Substitutions in a minibinder against archease

The target is the bacterial protein archease: MKGKKGRKRFEVLDHTADIGLIVYGEDLKTLFENAGEAFFHLITDLKRVRQKEERQIELKEESLERLMVDWLNELLYLHDVEHLLFKSFNVEVAEEGRLRAKVKGEPFQEGVHVIKTMVKAATYHQIQVKREDGGWRAQVILDL

The starting binder, which serves as the first template, is: VVDEQRALLREIEEARGLPNGVERGGEAFMRVLELQHRAGDSPEAHRLLEELRRAARDLWRIGLAREQAAKAAQ

Folding the sequences together gives this model.
């Protein structure tokens, strides 16, 4: 997926029974936003998701790697318990130790939405969040 | 409603030691929402609602961590 200025936003790596996400961003805000989009791109067809409901997420973690895993698992939690599909990810604060975001989407509707991938967890396995020339790169392995 | 909220909070705390925390956490969350709809604008019920939401989330997260640990041991 490509974002503004034509830069790659993410790619999906398929390995055995797990799926890997490689996510890019110019800054931490964009990195976490693109991670959320990549996550729900795997779960559903984003073109069919409307932005009817908003949720606020606030997280504190020791490192960017823990923050990334916690971010995706918080989205998974809301998806699992409220049956929400998210389309819009607005990260207001993303820094070492802290994330605050507003996410928008709607509840799953049979006949409107499809579930493409059943994700059990974002994992710490081979987790990476690294500064690179021109921005940031993250690798996250998802358990299915 | 407050008494029911306190009872649910105790139930969630006791469930932290039980299996299937993901399923139990989701079920707890639904019960928290049910009580929220009945609570009105009571300040005490609002405070307990926050505690309950956090407790249900924590139970779900504990369950997830246990499932991941069990998978890693296989």
């Amino acid at each position: 997926m490509k974002g503004k200025k034509g830069r790659k936003r993410f790619e999906v790596l398929d390995h055995t029974a797990d799926i890997g996400l490689i996510v890019y961003g110019e800054d931490l805000k964009t990195l976490f936003e693109n991670a959320g989009e990549a996550f729900f791109h795997l779960i559903t067809d984003l073109k069919r998701v409307r932005q009817k409901e908003e949720r606020q997420i606030e997280l504190k973690e020791e490192s960017l790697e823990r923050l990334m895993v916690d971010w995706l698992n918080e989205l998974l939690y809301l998806h699992d318990v409220e049956h929400l599909l998210f389309k819009s990810f607005n990260v207001e604060v993303a820094e070492e130790g802290r994330l605050r975001a507003k996410v928008k989407g709607e509840p799953f509707q049979e006949g409107v939405h499809v579930i493409k991938t059943m994700v059990k967890a974002a994992t710490y396995h081979q987790i990476q969040v690294k500064r690179e020339d021109g921005g940031w790169r993250a690798q996250v392995i998802l358990d299915l | 409603v407050v008494d029911e909220q306190r009872a649910l909070l105790r139930e969630i705390e006791e469930a932290r030691g039980l299996p299937n925390g993901v399923e139990r956490g989701g079920e707890a969350f639904m019960r928290v929402l049910e009580l929220q709809h009945r609570a009105g604008d009571s300040p005490e019920a609002h405070r307990l609602l926050e505690e309950l939401r956090r407790a249900a989330r924590d139970l779900w997260r504990i369950g997830l961590a246990r499932e991941q640990a069990a998978k890693a041991a296989q």

All structures and changes in binding described here are computed predictions, and none is a laboratory measurement.

Binder W60, in the third helix, rests against target L76, Y77 and D80 and hydrogen bonds to D80. Is weaker binding expected with W to R at position 60? Yes, far weaker binding is predicted, and the template stays. The variant has no reliable placement on the target. Arginine could pair with the aspartate, but it probably cannot replace the broad indole ring against the leucine and tyrosine.

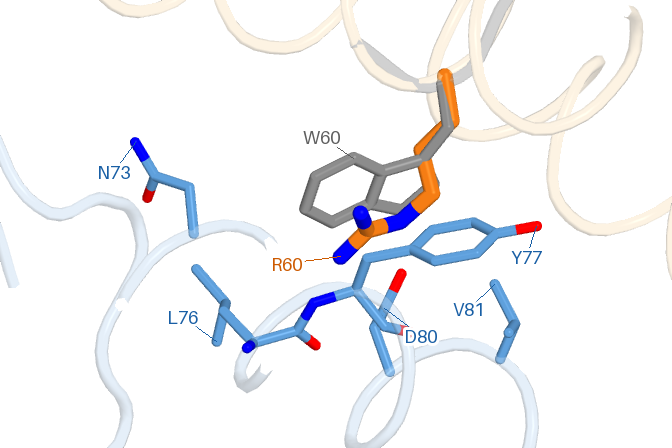
W to R at position 60, overlaid on the template's pose, with the old side chain gray, the new one orange, and target residues including L76, Y77 and D80 blue. Throughout, dashed lines are the polar contacts of just the one model drawn; the text goes by what most predictions agree on, which may be fewer bonds.

Binder F29, in the second helix, lies against target V81 and E82. Is F to M at position 29 expected to keep, gain or lose binding? It is likely to lose a great deal, so F29 stays. No dependable bound arrangement emerges. Methionine is also hydrophobic, which suggests that the size and flat shape of the ring matter here.

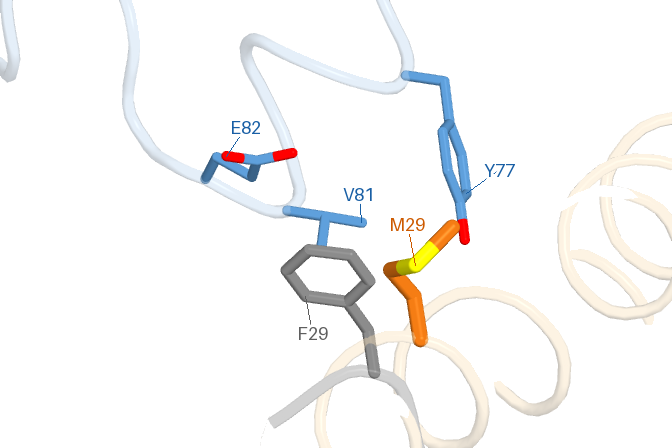
F to M at position 29, beside target Y77, V81 and E82.

Binder A56, in the third helix, only grazes target Y77. Is predicted binding gained or reduced with A to V at position 56? It is gained, by a large margin, and this variant becomes the template. V56 packs against Y77, and binder W60 adds a contact with target V81. Valine's two extra carbons plausibly fill a gap beside the tyrosine ring.

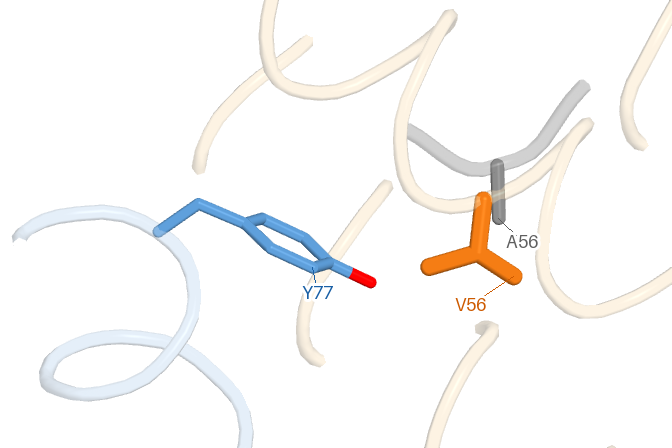
A to V at position 56, beside target Y77.

Binder R61, in the third helix, forms salt bridges with target D70 and E74. Is modelled binding preserved with R to F at position 61? Yes, it is essentially preserved, and the template keeps R61. The salt bridges disappear, while F61 lies against target N73 and Y77. The new packing may roughly repay the lost charge pairing.

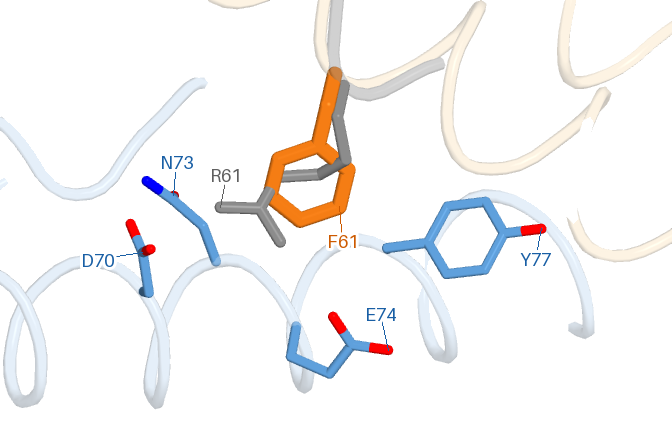
R to F at position 61, with target D70, N73, E74 and Y77.

Does R to Q at position 61, replacing the same partner of target D70 and E74, reduce the binder's predicted affinity? Yes, it seems to fall sharply, and R61 stays. The variant cannot be placed with confidence. A reasonable inference is that glutamine offers neither arginine's charge nor phenylalanine's broad packing surface, so nothing makes up for the salt bridges.

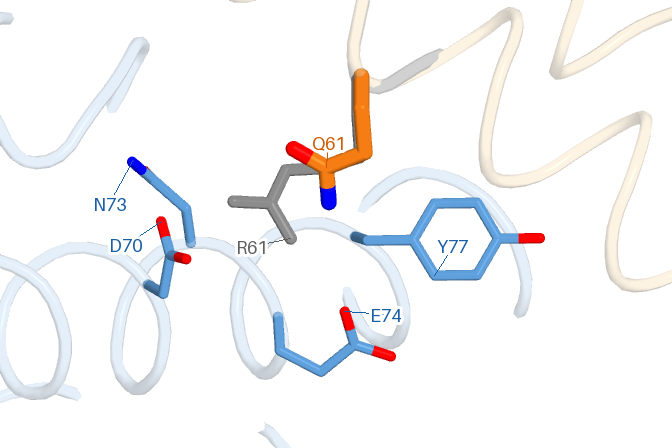
R to Q at position 61, overlaid on the template's pose near target D70, N73, E74 and Y77.

Further along the third helix, binder Q68 touches target A121 and hydrogen bonds to target D143. Is the variant with Q to H at position 68 expected to bind less well than the template? Yes, much weaker binding is predicted, and the substitution is dropped. The bound arrangement becomes uncertain. Histidine can form hydrogen bonds too, but its shorter, stiffer side chain may not bring a donor to the same spot.

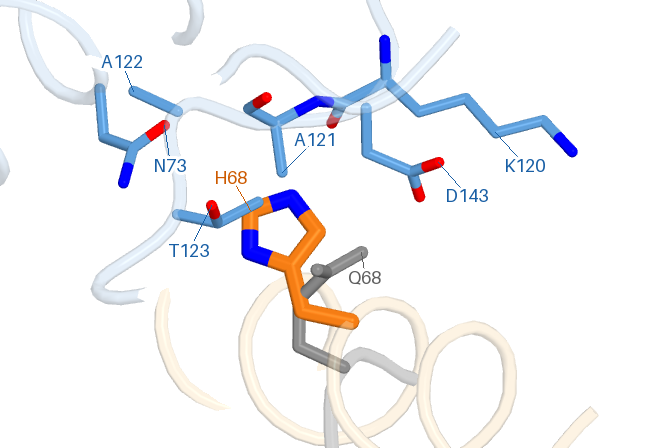
Q to H at position 68, overlaid on the template's pose, with target residues including A121 and D143.

Binder R53, in the third helix, makes a salt bridge with target E82. Is R to K at position 53 expected to keep, gain or lose binding? It is likely to keep it, and the template retains R53. K53 loses the bridge and only brushes target Y77. That particular bridge therefore seems dispensable, perhaps provided a positive charge remains near this acidic part of the target.

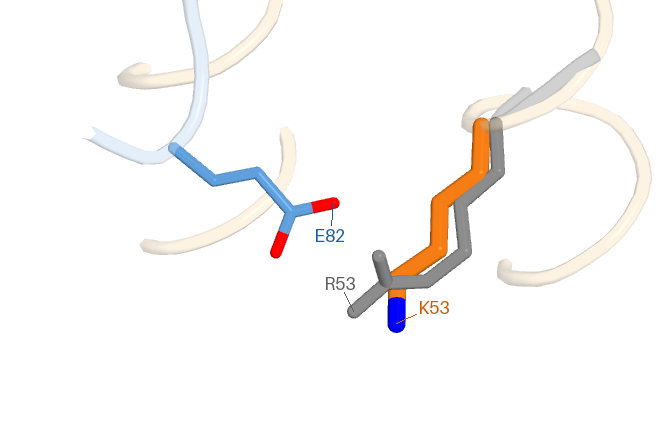
R to K at position 53, with target E82.

Near the end of the third helix, binder K71 lies against target D143 and forms a salt bridge with it. Is predicted binding preserved with K to H at position 71? No, it is greatly reduced, so K71 stays. H71 scarcely reaches D143, and binder Q68 loses its hydrogen bond to that residue as well. Histidine, shorter and mostly uncharged, probably cannot hold this end of the helix against the aspartate.

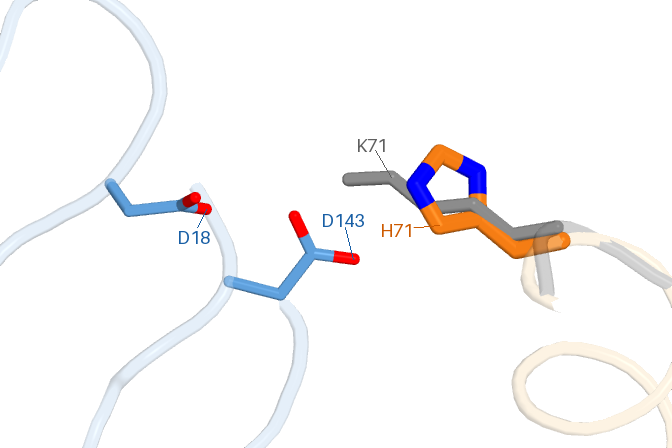
K to H at position 71, with target D18 and D143.

Binder L64, in the third helix, nestles against target N73 and A121. Is computed binding gained or reduced with L to Y at position 64? It is strongly reduced, and the template is unchanged. This trial yields no trustworthy picture of the complex. The site may be closely matched to leucine's compact, branched shape and poorly suited to a long ring with a polar tip.

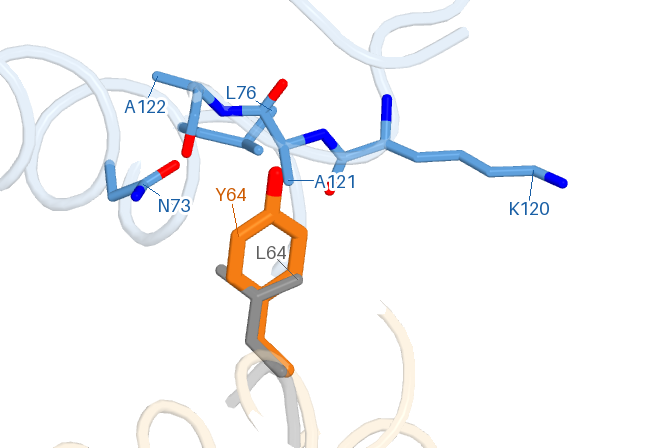
L to Y at position 64, overlaid on the template's pose, with target residues including N73, L76 and A121.

Binder R57, in the third helix, lies along target E74 and Y77 and forms a salt bridge with E74. Does R to N at position 57 reduce predicted affinity? Yes, it seems to decrease, and R57 is kept. The binder sits differently, with N57 touching target T117 and M118 and hydrogen bonding to the M118 backbone. A short, neutral side chain presumably lacks the reach and charge that support the original placement.

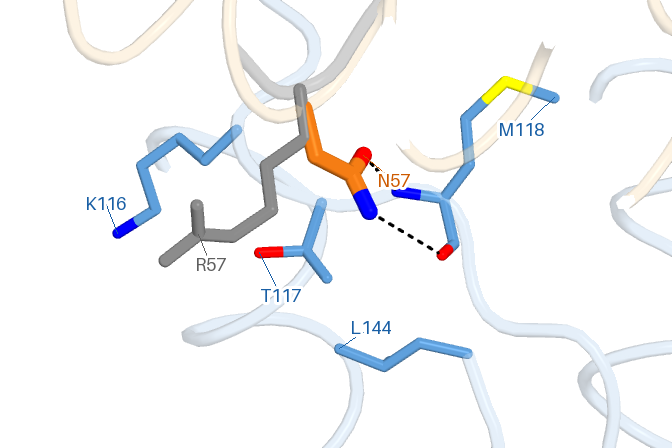
R to N at position 57, with the template overlaid on the variant's pose near target K116, T117, M118 and L144.

The ring of binder F29 contacts target V81 and E82. Is weaker binding expected with F to I at position 29? Yes, far weaker binding is predicted, and F29 remains. I29 still meets V81 but no longer E82, and binder V56 loses its packing against target Y77. The smaller, branched side chain seems to cover less surface and to unsettle the neighbouring helix's fit.

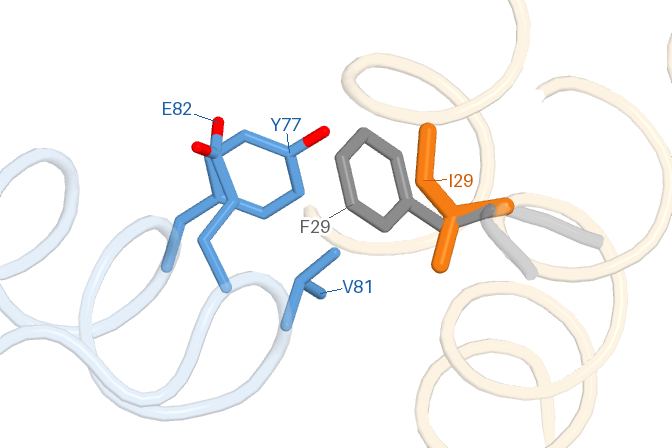
F to I at position 29, beside target Y77, V81 and E82.

Is F to V at position 29, at the same contact with target V81 and E82, expected to keep, gain or lose binding? It is likely to lose heavily, and the template stays. No clear binding mode is found. With methionine, isoleucine and valine all falling short, this position appears to need the breadth of an aromatic ring as well as hydrophobicity.

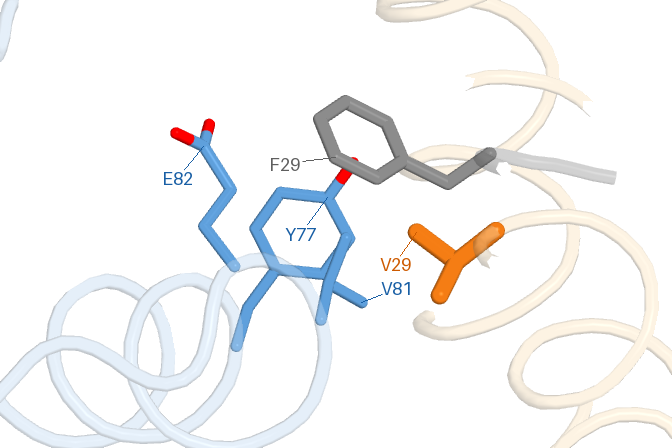
F to V at position 29, beside target Y77, V81 and E82.

Binder V56 sits against target Y77. Is modelled binding preserved with V to Y at position 56? No, it is much reduced, so V56 is retained. The variant's position on the target is unresolved. Alanine, valine and tyrosine together suggest a space of limited size, which alanine underfills and tyrosine overcrowds.

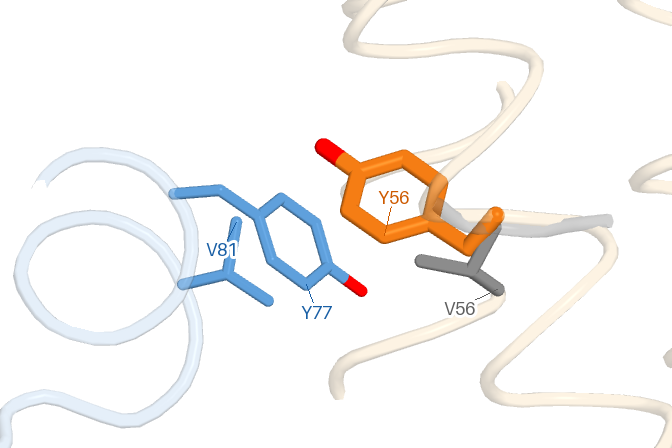
V to Y at position 56, with target Y77 and V81.

Binder K71 pairs its charge with target D143. Is predicted binding gained or reduced with K to S at position 71? It is reduced by a wide margin, and K71 stays. S71 makes no lasting contact with the target, and the hydrogen bond from binder Q68 to D143 is again lost. Both substitutions here suggest that the long, charged lysine also steadies its neighbour's interaction.

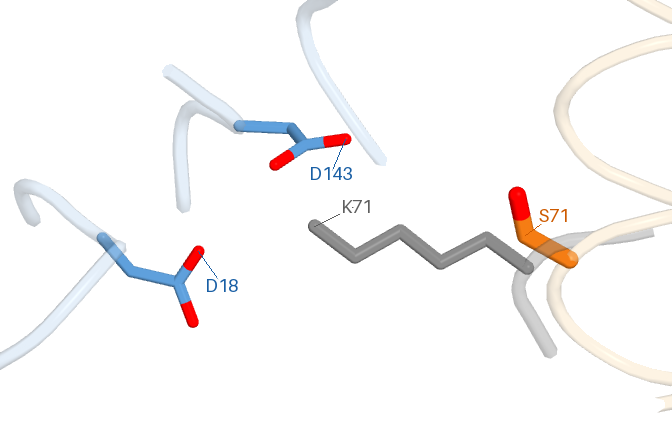
K to S at position 71, with target D18 and D143.

Binder L64 contacts target N73 and A121. Does L to M at position 64 reduce computed affinity? Yes, it seems to drop steeply, and the template keeps L64. No convincing complex is predicted, so there are no new contacts to explain the loss. Since methionine is similar in size and hydrophobicity, leucine's branched shape may be what counts.

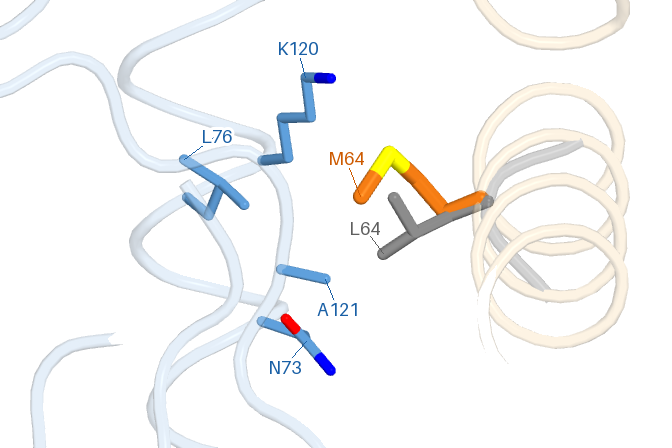
L to M at position 64, overlaid on the template's pose near target N73, L76, K120 and A121.

Binder M30, in the second helix, has no consistent contact with the target. Is the variant with M to E at position 30 expected to bind less well than the template? No, better binding is predicted, and E30 joins V56 in the new template. E30 hydrogen bonds to target H83, while binder R53 now lies near the like-charged target R55. The added polar contact may outweigh any repulsion between the arginines.

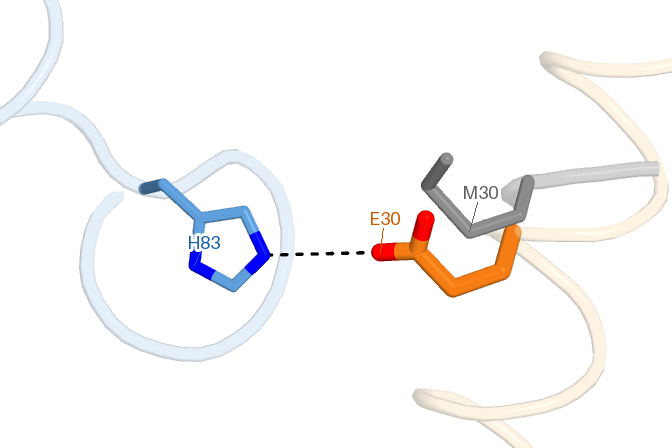
M to E at position 30, with target H83.

Binder R53 now sits near target R55 while keeping its salt bridge to target E82. Is R to H at position 53 expected to keep, gain or lose binding? A large loss is likely, so R53 stays. H53 only skims target Y77, and binder W60 loses its contact with target V81. Lysine also gives up the bridge yet is tolerated in the earlier template, so a long, positive side chain may matter more than the bridge itself.

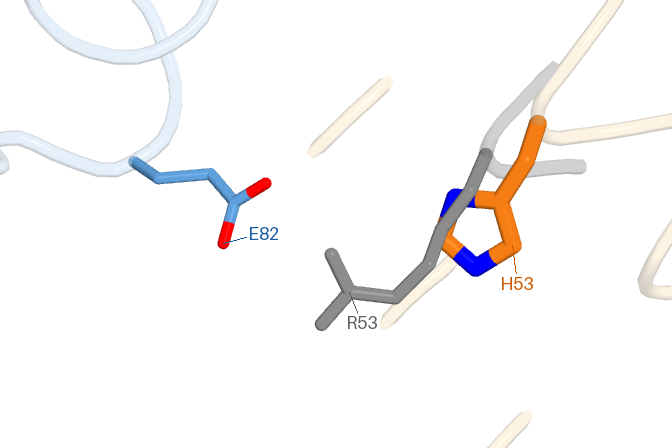
R to H at position 53, with target E82.

Binder G26, in the second helix, makes only glancing contact with target V81. Is predicted binding preserved with G to Q at position 26? Yes, it is essentially preserved, and the substitution is not carried forward. Q26 hydrogen bonds to target D80. There appears to be room for a side chain, but a neutral hydrogen bond may barely repay the cost of displacing water and ordering a flexible group.

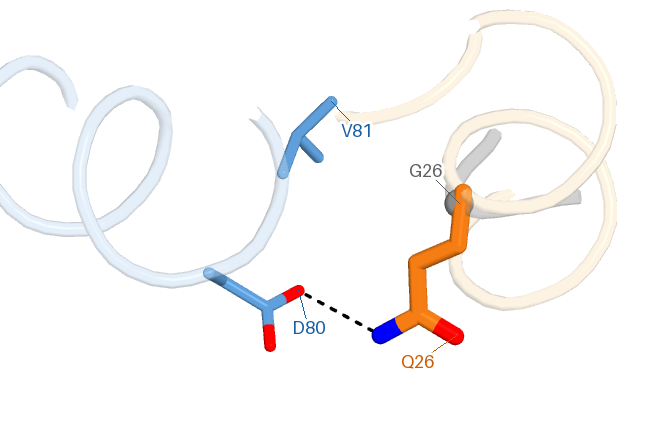
G to Q at position 26, with target D80 and V81.

Is computed binding gained or reduced with G to R at position 26, replacing the same glycine at the edge of target V81? It is gained, and R26 enters the template. R26 lies against target D80 and forms a salt bridge with it, and binder R57 adds a backbone hydrogen bond with target Y77. Because glutamine reaches the same aspartate without benefit, the positive charge and added packing probably make the difference.

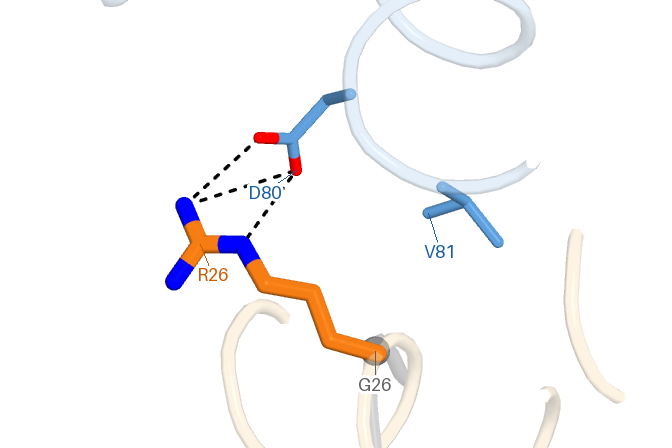
G to R at position 26, with target D80 and V81.

The best design overall combines A to V at position 56, M to E at position 30 and G to R at position 26. It is predicted to bind far better than the starting binder, with a confidently modelled interface, and its sequence is: VVDEQRALLREIEEARGLPNGVERGREAFERVLELQHRAGDSPEAHRLLEELRRAVRDLWRIGLAREQAAKAAQ

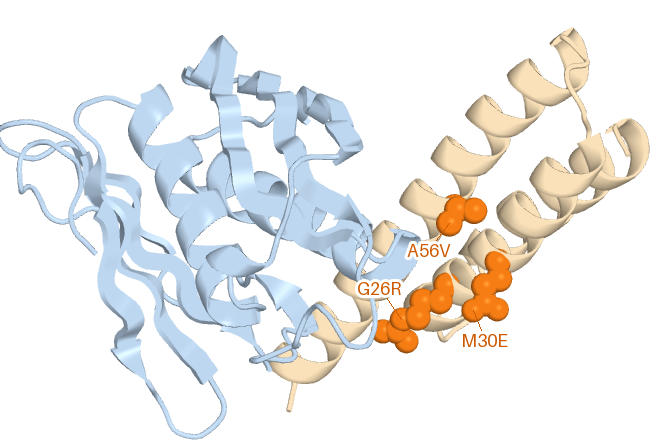
The whole final complex, with the target pale blue, the binder pale orange and the side chains that differ from the start as orange spheres.

For this target, the predictions favor closely fitted nonpolar packing along the helix that carries target N73, L76, Y77 and V81. On the binder, that means tryptophan at 60, phenylalanine at 29, a modest branched side chain such as valine at 56, and leucine at 64, which also reaches target A121. Shape appears to matter as much as hydrophobicity.

Around that core, the predictions favor long, positive binder side chains facing the target's acids: R26 at D80, R53 at E82, R57 at E74, R61 at D70 and E74, and K71 at D143, where binder Q68 adds a hydrogen bond. Lysine at 53 and phenylalanine at 61 are each tolerated without gain. Glutamate is favored at binder position 30, although its hydrogen bond to target H83 is not among the final design's contacts, which leaves the reason less certain.

The predictions disfavor replacing the binder's aromatic rings with aliphatic or charged side chains, placing tyrosine at 56 or 64, and even exchanging leucine for methionine at 64. They also disfavor histidine at 53, 68 or 71, and shorter, neutral polar residues in place of the positive charges at 57, 61 and 71.